# An antibody Fv against a C39 peptidase domain

The binder covers a surface where helices lie beside strands and a short loop, with hydrophobic side chains bordered by charged ones. The target is a cysteine peptidase family C39 domain-containing protein from Pseudomonadota. All structures and outcomes here are computational predictions, untested by experiment.

Target: MSVEDLAAATSKGKPAIVAMKLDRGGHAVVVDGITVRNGKIVVAIRDPALGRQYFTPIDEFKSKFMGQAIITSPKKS

Starting Fv: VH: QVQLVQSGAEVKKPGSSVKVSCKASGGTFRDLSFSWVRQAPGQGLEWMGGILVINGTTNYAQKFQGRVTITADESTSTAYMELSSLRSEDTAVYYCARNNPPGDELFMFYWGRGTLVTVSS VL: DIQMTQSPSTLSASVGDRVTITCRASEGVLLFLAWYQQKPGKAPKLLIYKTDNLRSGVPSRFSGSRSGTEFTLTISSLQPDDFATYYCQQVYKQPHTFGGGTKVEIK

In silico complex, binder last:
């Protein structure tokens, strides 16, 4: 799955569980979407291992994204 | 009420400079980003550069690097674009545009009416 | 720089026609793609931002979509007010380049 496809899938309120390359190997995080902060494109991340929500610059995300994602299904509203 | 008021048309000689103003009303000026886009007669839109007001960060298209300067003045709520070393091919309508915070910070939601700059001998 | 290849450059259509305009990015731009409408002597107006979000006040006959690096503006039933020139713009990577434009004319 490309980052472009990930962006499209998450843009409609469907968080994705993604595999990331971190210092100690693969790691799963939740991507809430791709947005802009202070003029920079960032990925909104929830990391259950860190108990944190944060924003990662898009280029850093691309370098760490392993290409694997599970797109969640939103509730119909 | 959002409004972008640009300075009036200008006629310039080759080799001179022009500085176009864009006064913003509505919203909080510090939160805005401005972009400058030009359109030569009968031609398409050309992005020149922009500024993020809160920290003064500017970015310019490489074509204009060294000739364009974009600034913002918080005390007057005005963005400026200055283009130096003018040539006849710089004859165009120059537009300012701003984003619509919060969110969607990169898109050009509001546009000025444009400023015609004519460069002729 | 990211090139935005817009097609067609000119399109002749009648009121009521379904109109599609395409814009292909030379590399991925995620969803950071906008569509503008411009009438002669006027500033461009934003129609669609972030690929498929209709700006408030824009008629619902306008829609946007993406397939890979190809973006499409669709007018489901062309109205007299829709004869204009349309531009795409990517805002993913500076310079924030525009497509070459599509002039929609009366057939």

Numbering is sequential along each chain. Binder residues are marked heavy or light, and unmarked residues are the target's. The site comprises strand residues I34 to V36 and I41, loop residues N38 and G39, and helical residues from V3 to K12 and I58 to K62. Each variant is compared with the template, the best design so far.

## Light CDR1 and the helix

If I introduce light L31V and F32V, does predicted binding go down?

Result: Yes, it drops sharply, and the model finds no reliable pose. In the template, light L31 rests on A7 and A8, while light F32 spans I34, V36 and I41. Valines probably reach too little of this surface.

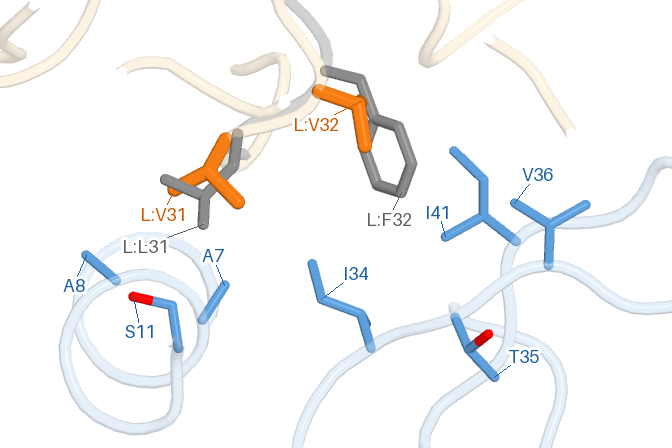
Light L31V and F32V near A7, A8, I34, V36 and I41, with old side chains gray, new ones orange and target residues blue. Dashes in these pictures mark polar contacts in a single prediction; a bond that most other predictions lack is treated as absent in the text.

Is the light G28Y and L31M variant predicted to bind worse than the template?

Result: Yes, worse. Light Y28 leans on E4, which glycine only grazed, but light M31 loses A8 and hardly reaches A7. Flexible methionine may fit these alanines less snugly than leucine.

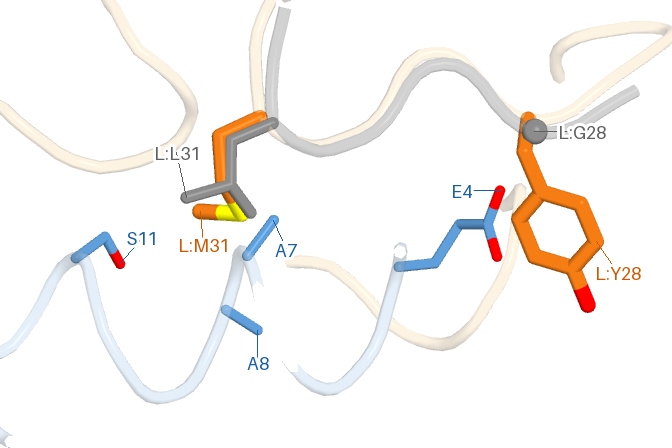
Light L31M and G28Y near E4, A7, A8 and S11.

## The CDR3 loops and the strands

In which direction do heavy P101R and light V91S push predicted binding?

Result: Upward, and this becomes the template. Neither residue at heavy 101 holds a target contact, and light 91 only brushes I41 before and after. Heavy E105 trades its hydrogen bond to the G39 backbone for packing there. These contacts do not explain the gain.

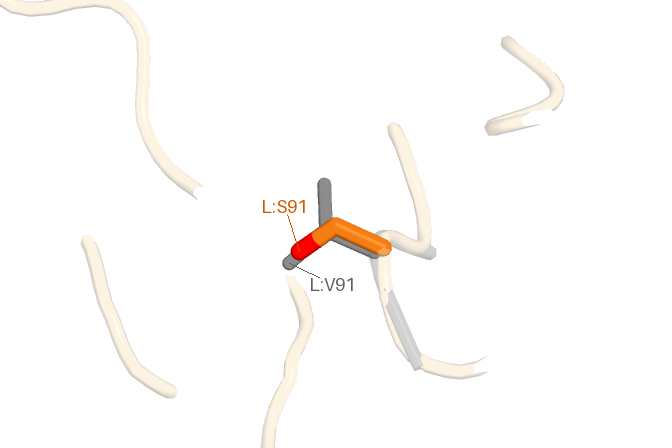
Light V91S, with no target residue close enough to draw.

If I introduce heavy G103P and light R55Q, does predicted binding go down?

Result: No, it goes up, and both changes are kept. Heavy P103 settles on V36, which glycine only skimmed, and heavy E105 regains its hydrogen bond to G39. Proline may steady heavy CDR3, though light 55 could contribute despite having no lasting contact in either form.

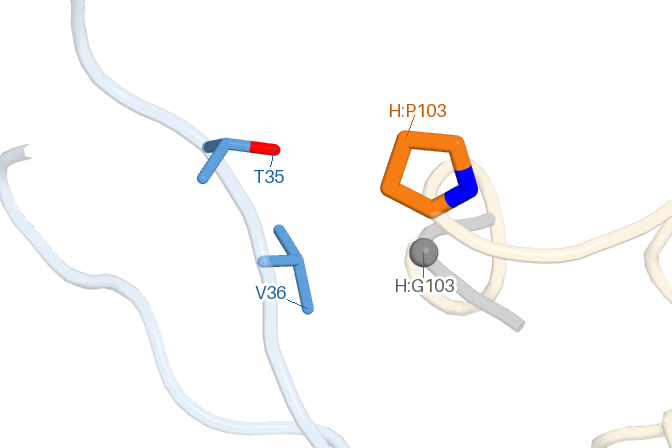
Heavy G103P near T35 and V36.

Is the heavy P103I and light F32L variant predicted to bind worse than the template?

Result: Yes, far worse. Heavy I103 leaves V36, and light L32 keeps only I41 of the ring's partners. Heavy E105, heavy L106 and light L30 lose packing on G39, I41 and I34 respectively, suggesting a general loosening.

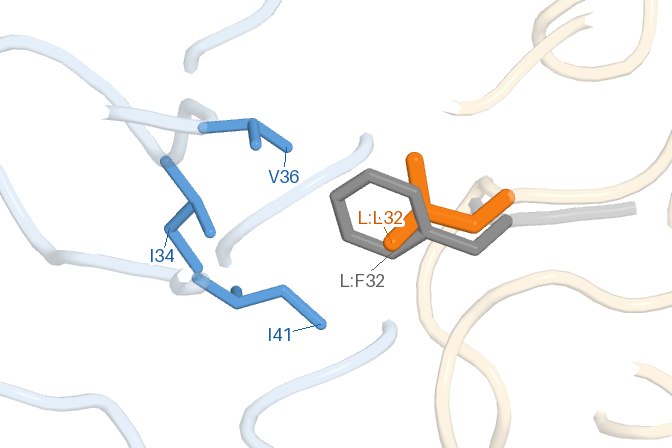
Light F32L near I34, V36 and I41.

In which direction do light F32L and Y92L push predicted binding?

Result: Downward. Light L32 again loses I34 and V36. In CDR3, light Y92 covers I41 and hydrogen-bonds to K62, whereas leucine has no hydroxyl and barely reaches I41. The backbones of light V29 and L30 gain hydrogen bonds to E4, but framework residue light R66 loses its salt bridge to D5.

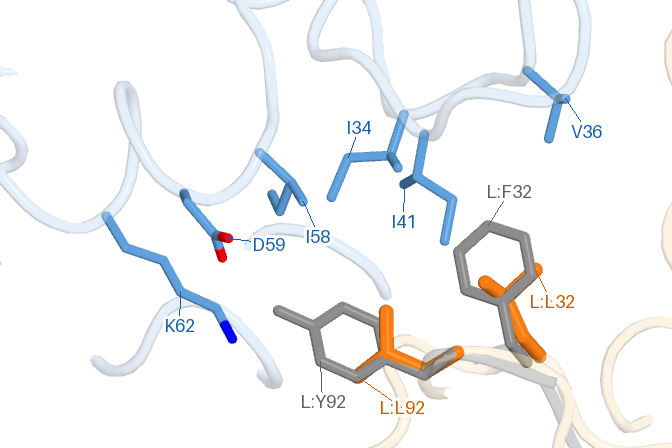
Light F32L and Y92L near I34, V36, I41 and K62.

If I introduce heavy E105D and light Y92P, does predicted binding go down?

Result: Yes, steeply. Heavy D105 keeps its charge and V36 contact but loses G39, probably because it is shorter. Light P92 stays on I41 without the bond to K62. Light L30 also picks up I41, but the missing hydrogen bonds may matter more.

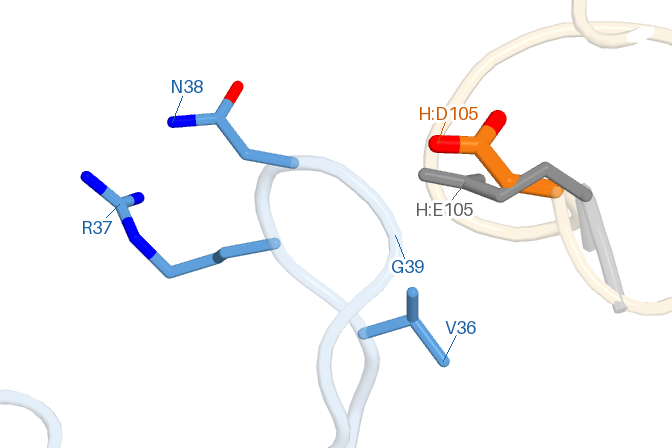
Heavy E105D near V36, N38 and G39.

Is the heavy L52H and P103F variant predicted to bind worse than the template?

Result: Yes, much worse. In CDR2, heavy 52 shifts from N38 to G39, while heavy E105 packing shifts the opposite way. Heavy F103 only skims T35, V36 and R37, so its bulk apparently fails to reproduce proline's fit on V36.

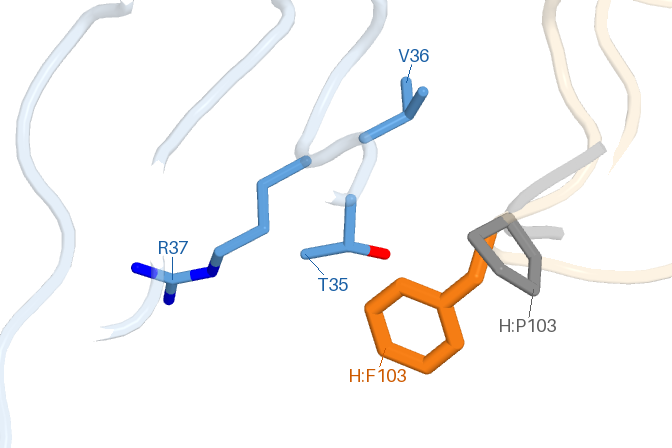
Heavy P103F near T35, V36 and R37.

## The hydrophobic patch and its rim

In which direction do light G28R and F32H push predicted binding?

Result: Far downward, with no dependable pose. Light G28 only grazes E4, so there is little contact to lose there. Histidine keeps a ring at light 32, but a smaller, polar one that probably suits I34, V36 and I41 poorly.

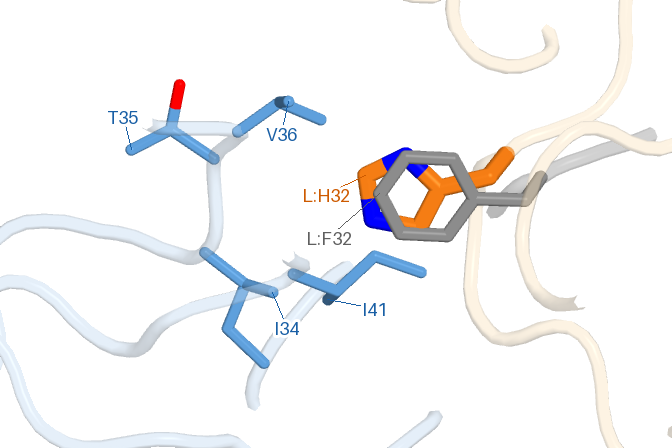
Light F32H near I34, V36 and I41.

If I introduce heavy L52I and L106V, does predicted binding go down?

Result: Yes, it drops. Heavy I52 preserves the N38 contact, but in CDR3 heavy V106 holds only V36, seemingly too short to reach I41 as leucine does. Heavy P103 also slips off V36, while light N53 gains a hydrogen bond to K12.

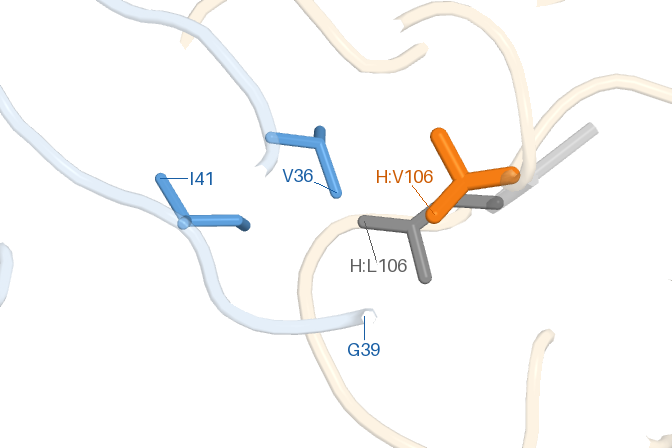
Heavy L106V near V36, G39 and I41.

Is the light L30G and Y92V variant predicted to bind worse than the template?

Result: Yes, far worse, and the complex cannot be modelled with confidence. Glycine removes the side chain lying against V3, E4, I34 and I58, and valine cannot supply tyrosine's bond to K62. Either could be responsible.

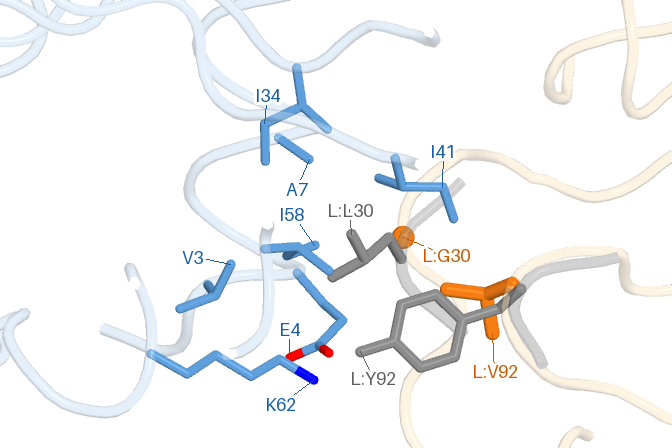
Light L30G and Y92V near V3, E4, I34, I41, I58 and K62.

In which direction do light F32M and Y92L push predicted binding?

Result: Sharply downward. Both new residues rest on I41 alone, giving up I34, V36 and K62. Heavy P103 loses V36 and heavy L106 loses I41, although the light L30 backbone bonds to E4. The earlier F32L and Y92L variant falls less, so methionine looks poorer than leucine at light 32 in this setting.

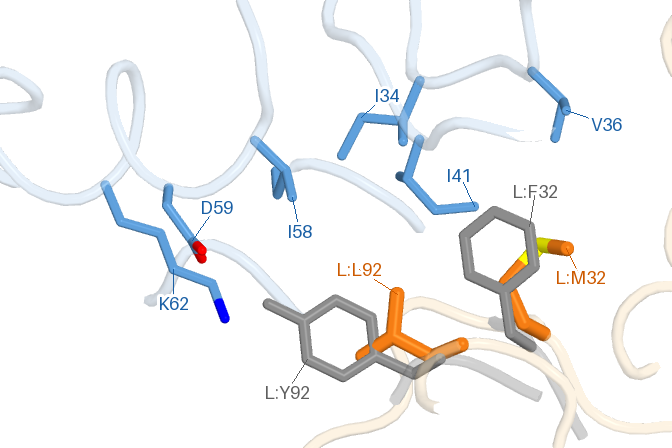
Light F32M and Y92L near I34, V36, I41 and K62.

If I introduce heavy E105T and light D52Y, does predicted binding go down?

Result: Yes, it falls. Heavy T105 barely reaches V36 and G39 and loses the backbone hydrogen bond, while heavy P103 leaves V36. In CDR2, uncharged light Y52 exchanges a salt bridge with K12 for glancing contact with A8 and S11. Both lost polar links plausibly count.

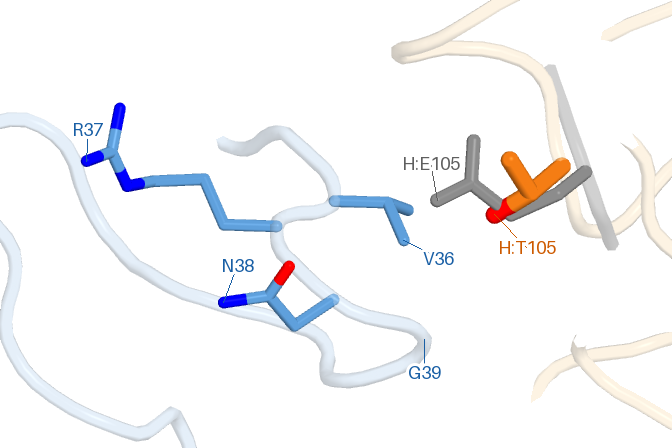
Heavy E105T near V36, N38 and G39.

## Between the helices and the strands

Is the light V29Q and L30I variant predicted to bind worse than the template?

Result: Yes, by a wide margin. Light 29 only brushes E4 either way, while light I30 loses V3, I34 and I58 and scarcely meets E4. Isoleucine may fit badly, or glutamine may disturb the loop by replacing a valine that supports it.

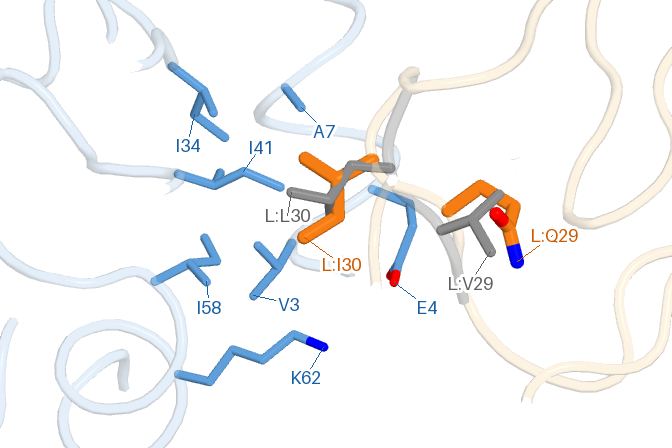
Light L30I and V29Q near V3, E4, I34 and I58.

In which direction do light L30G and F32D push predicted binding?

Result: Steeply downward, leaving no trustworthy pose. Both side chains that cover I34 are gone, and aspartate would bring a charge to the hydrophobic strands, where burying it is probably costly.

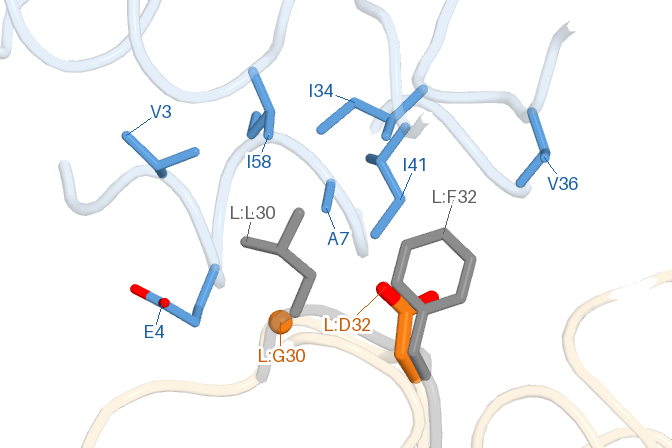
Light L30G and F32D, laid onto the earlier design's pose, near V3, I34, V36, I41 and I58.

If I introduce heavy P103G and light T51I, does predicted binding go down?

Result: No, it holds about steady, and the template stays. Heavy G103 only skims V36, and heavy E105 loses its hydrogen bond to G39. Light 51 has no stable contact in either form, but light L31 shifts from A8 to S11. Either proline matters little or the isoleucine offsets its loss.

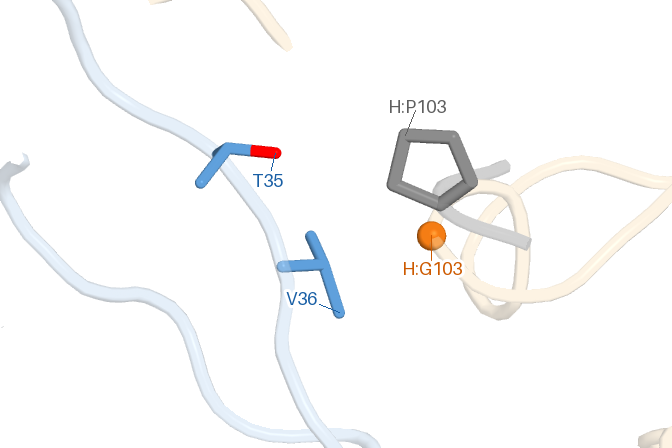
Heavy P103G near T35 and V36.

Is the heavy L52F and light F32N variant predicted to bind worse than the template?

Result: Yes, far worse. Heavy F52 moves from N38 to G39, and small, polar light N32 retains just a faint touch on I41. Heavy P103 loses V36 and light L30 loses I34, again suggesting that the ring at light 32 supports neighbouring contacts.

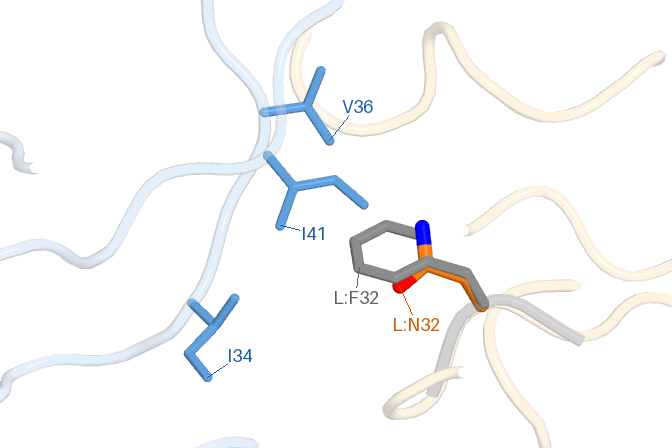
Light F32N near I34, V36 and I41.

In which direction do light L30T and T51I push predicted binding?

Result: Upward, and both changes are kept. Light T30 holds I34 but gives up V3, E4 and I58. Light I51 makes no steady contact, and light L31 again moves from A8 to S11. The contacts leave the gain unexplained, and neither change is tested alone.

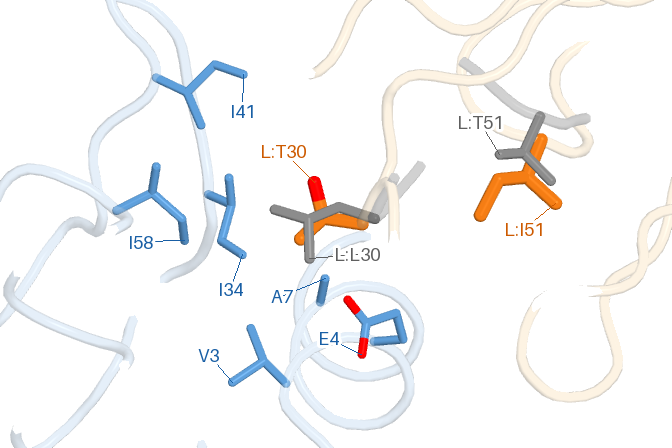
Light L30T and T51I near V3, E4, I34 and I58.

## What the target wants

That variant is the best overall, with a confidently modelled interface and far better predicted binding than the start. It carries heavy P101R and G103P, and light L30T, T51I, R55Q and V91S.

Final Fv: VH: QVQLVQSGAEVKKPGSSVKVSCKASGGTFRDLSFSWVRQAPGQGLEWMGGILVINGTTNYAQKFQGRVTITADESTSTAYMELSSLRSEDTAVYYCARNNRPPDELFMFYWGRGTLVTVSS VL: DIQMTQSPSTLSASVGDRVTITCRASEGVTLFLAWYQQKPGKAPKLLIYKIDNLQSGVPSRFSGSRSGTEFTLTISSLQPDDFATYYCQQSYKQPHTFGGGTKVEIK

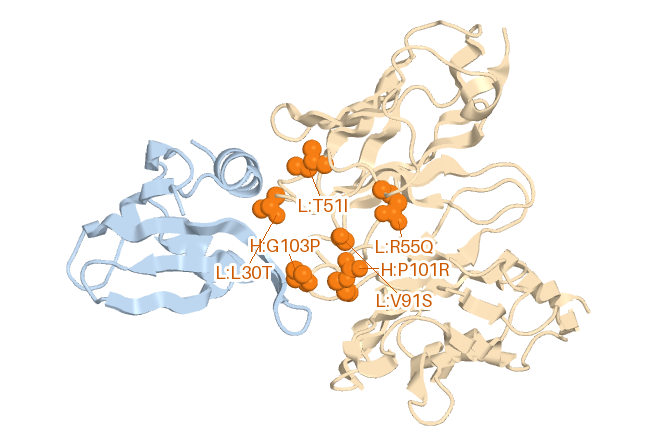
The whole final complex, target pale blue and binder pale orange, with side chains that differ from the start as orange spheres.

Because changes come in pairs, single-position preferences are inferences. The predictions favor hydrophobic cover over I34, V36 and I41, supplied by phenylalanine at light 32 and leucine at heavy 106. Tyrosine at light 92 adds packing on I41 and I58 and a hydrogen bond to K62. Light 30 need not be large, since threonine against I34 serves well.

Around the rim, they favor glutamate at heavy 105 reaching the G39 backbone, leucines at heavy 52 and light 31 against N38 and A7, and complementary charges: light D52 for K12 and light R66 for D5. Proline or glycine suits heavy 103.

They disfavor variants that replace light F32 or Y92, shorten heavy E105 or L106, put glycine or isoleucine at light 30, or add bulk at heavy 52 or 103.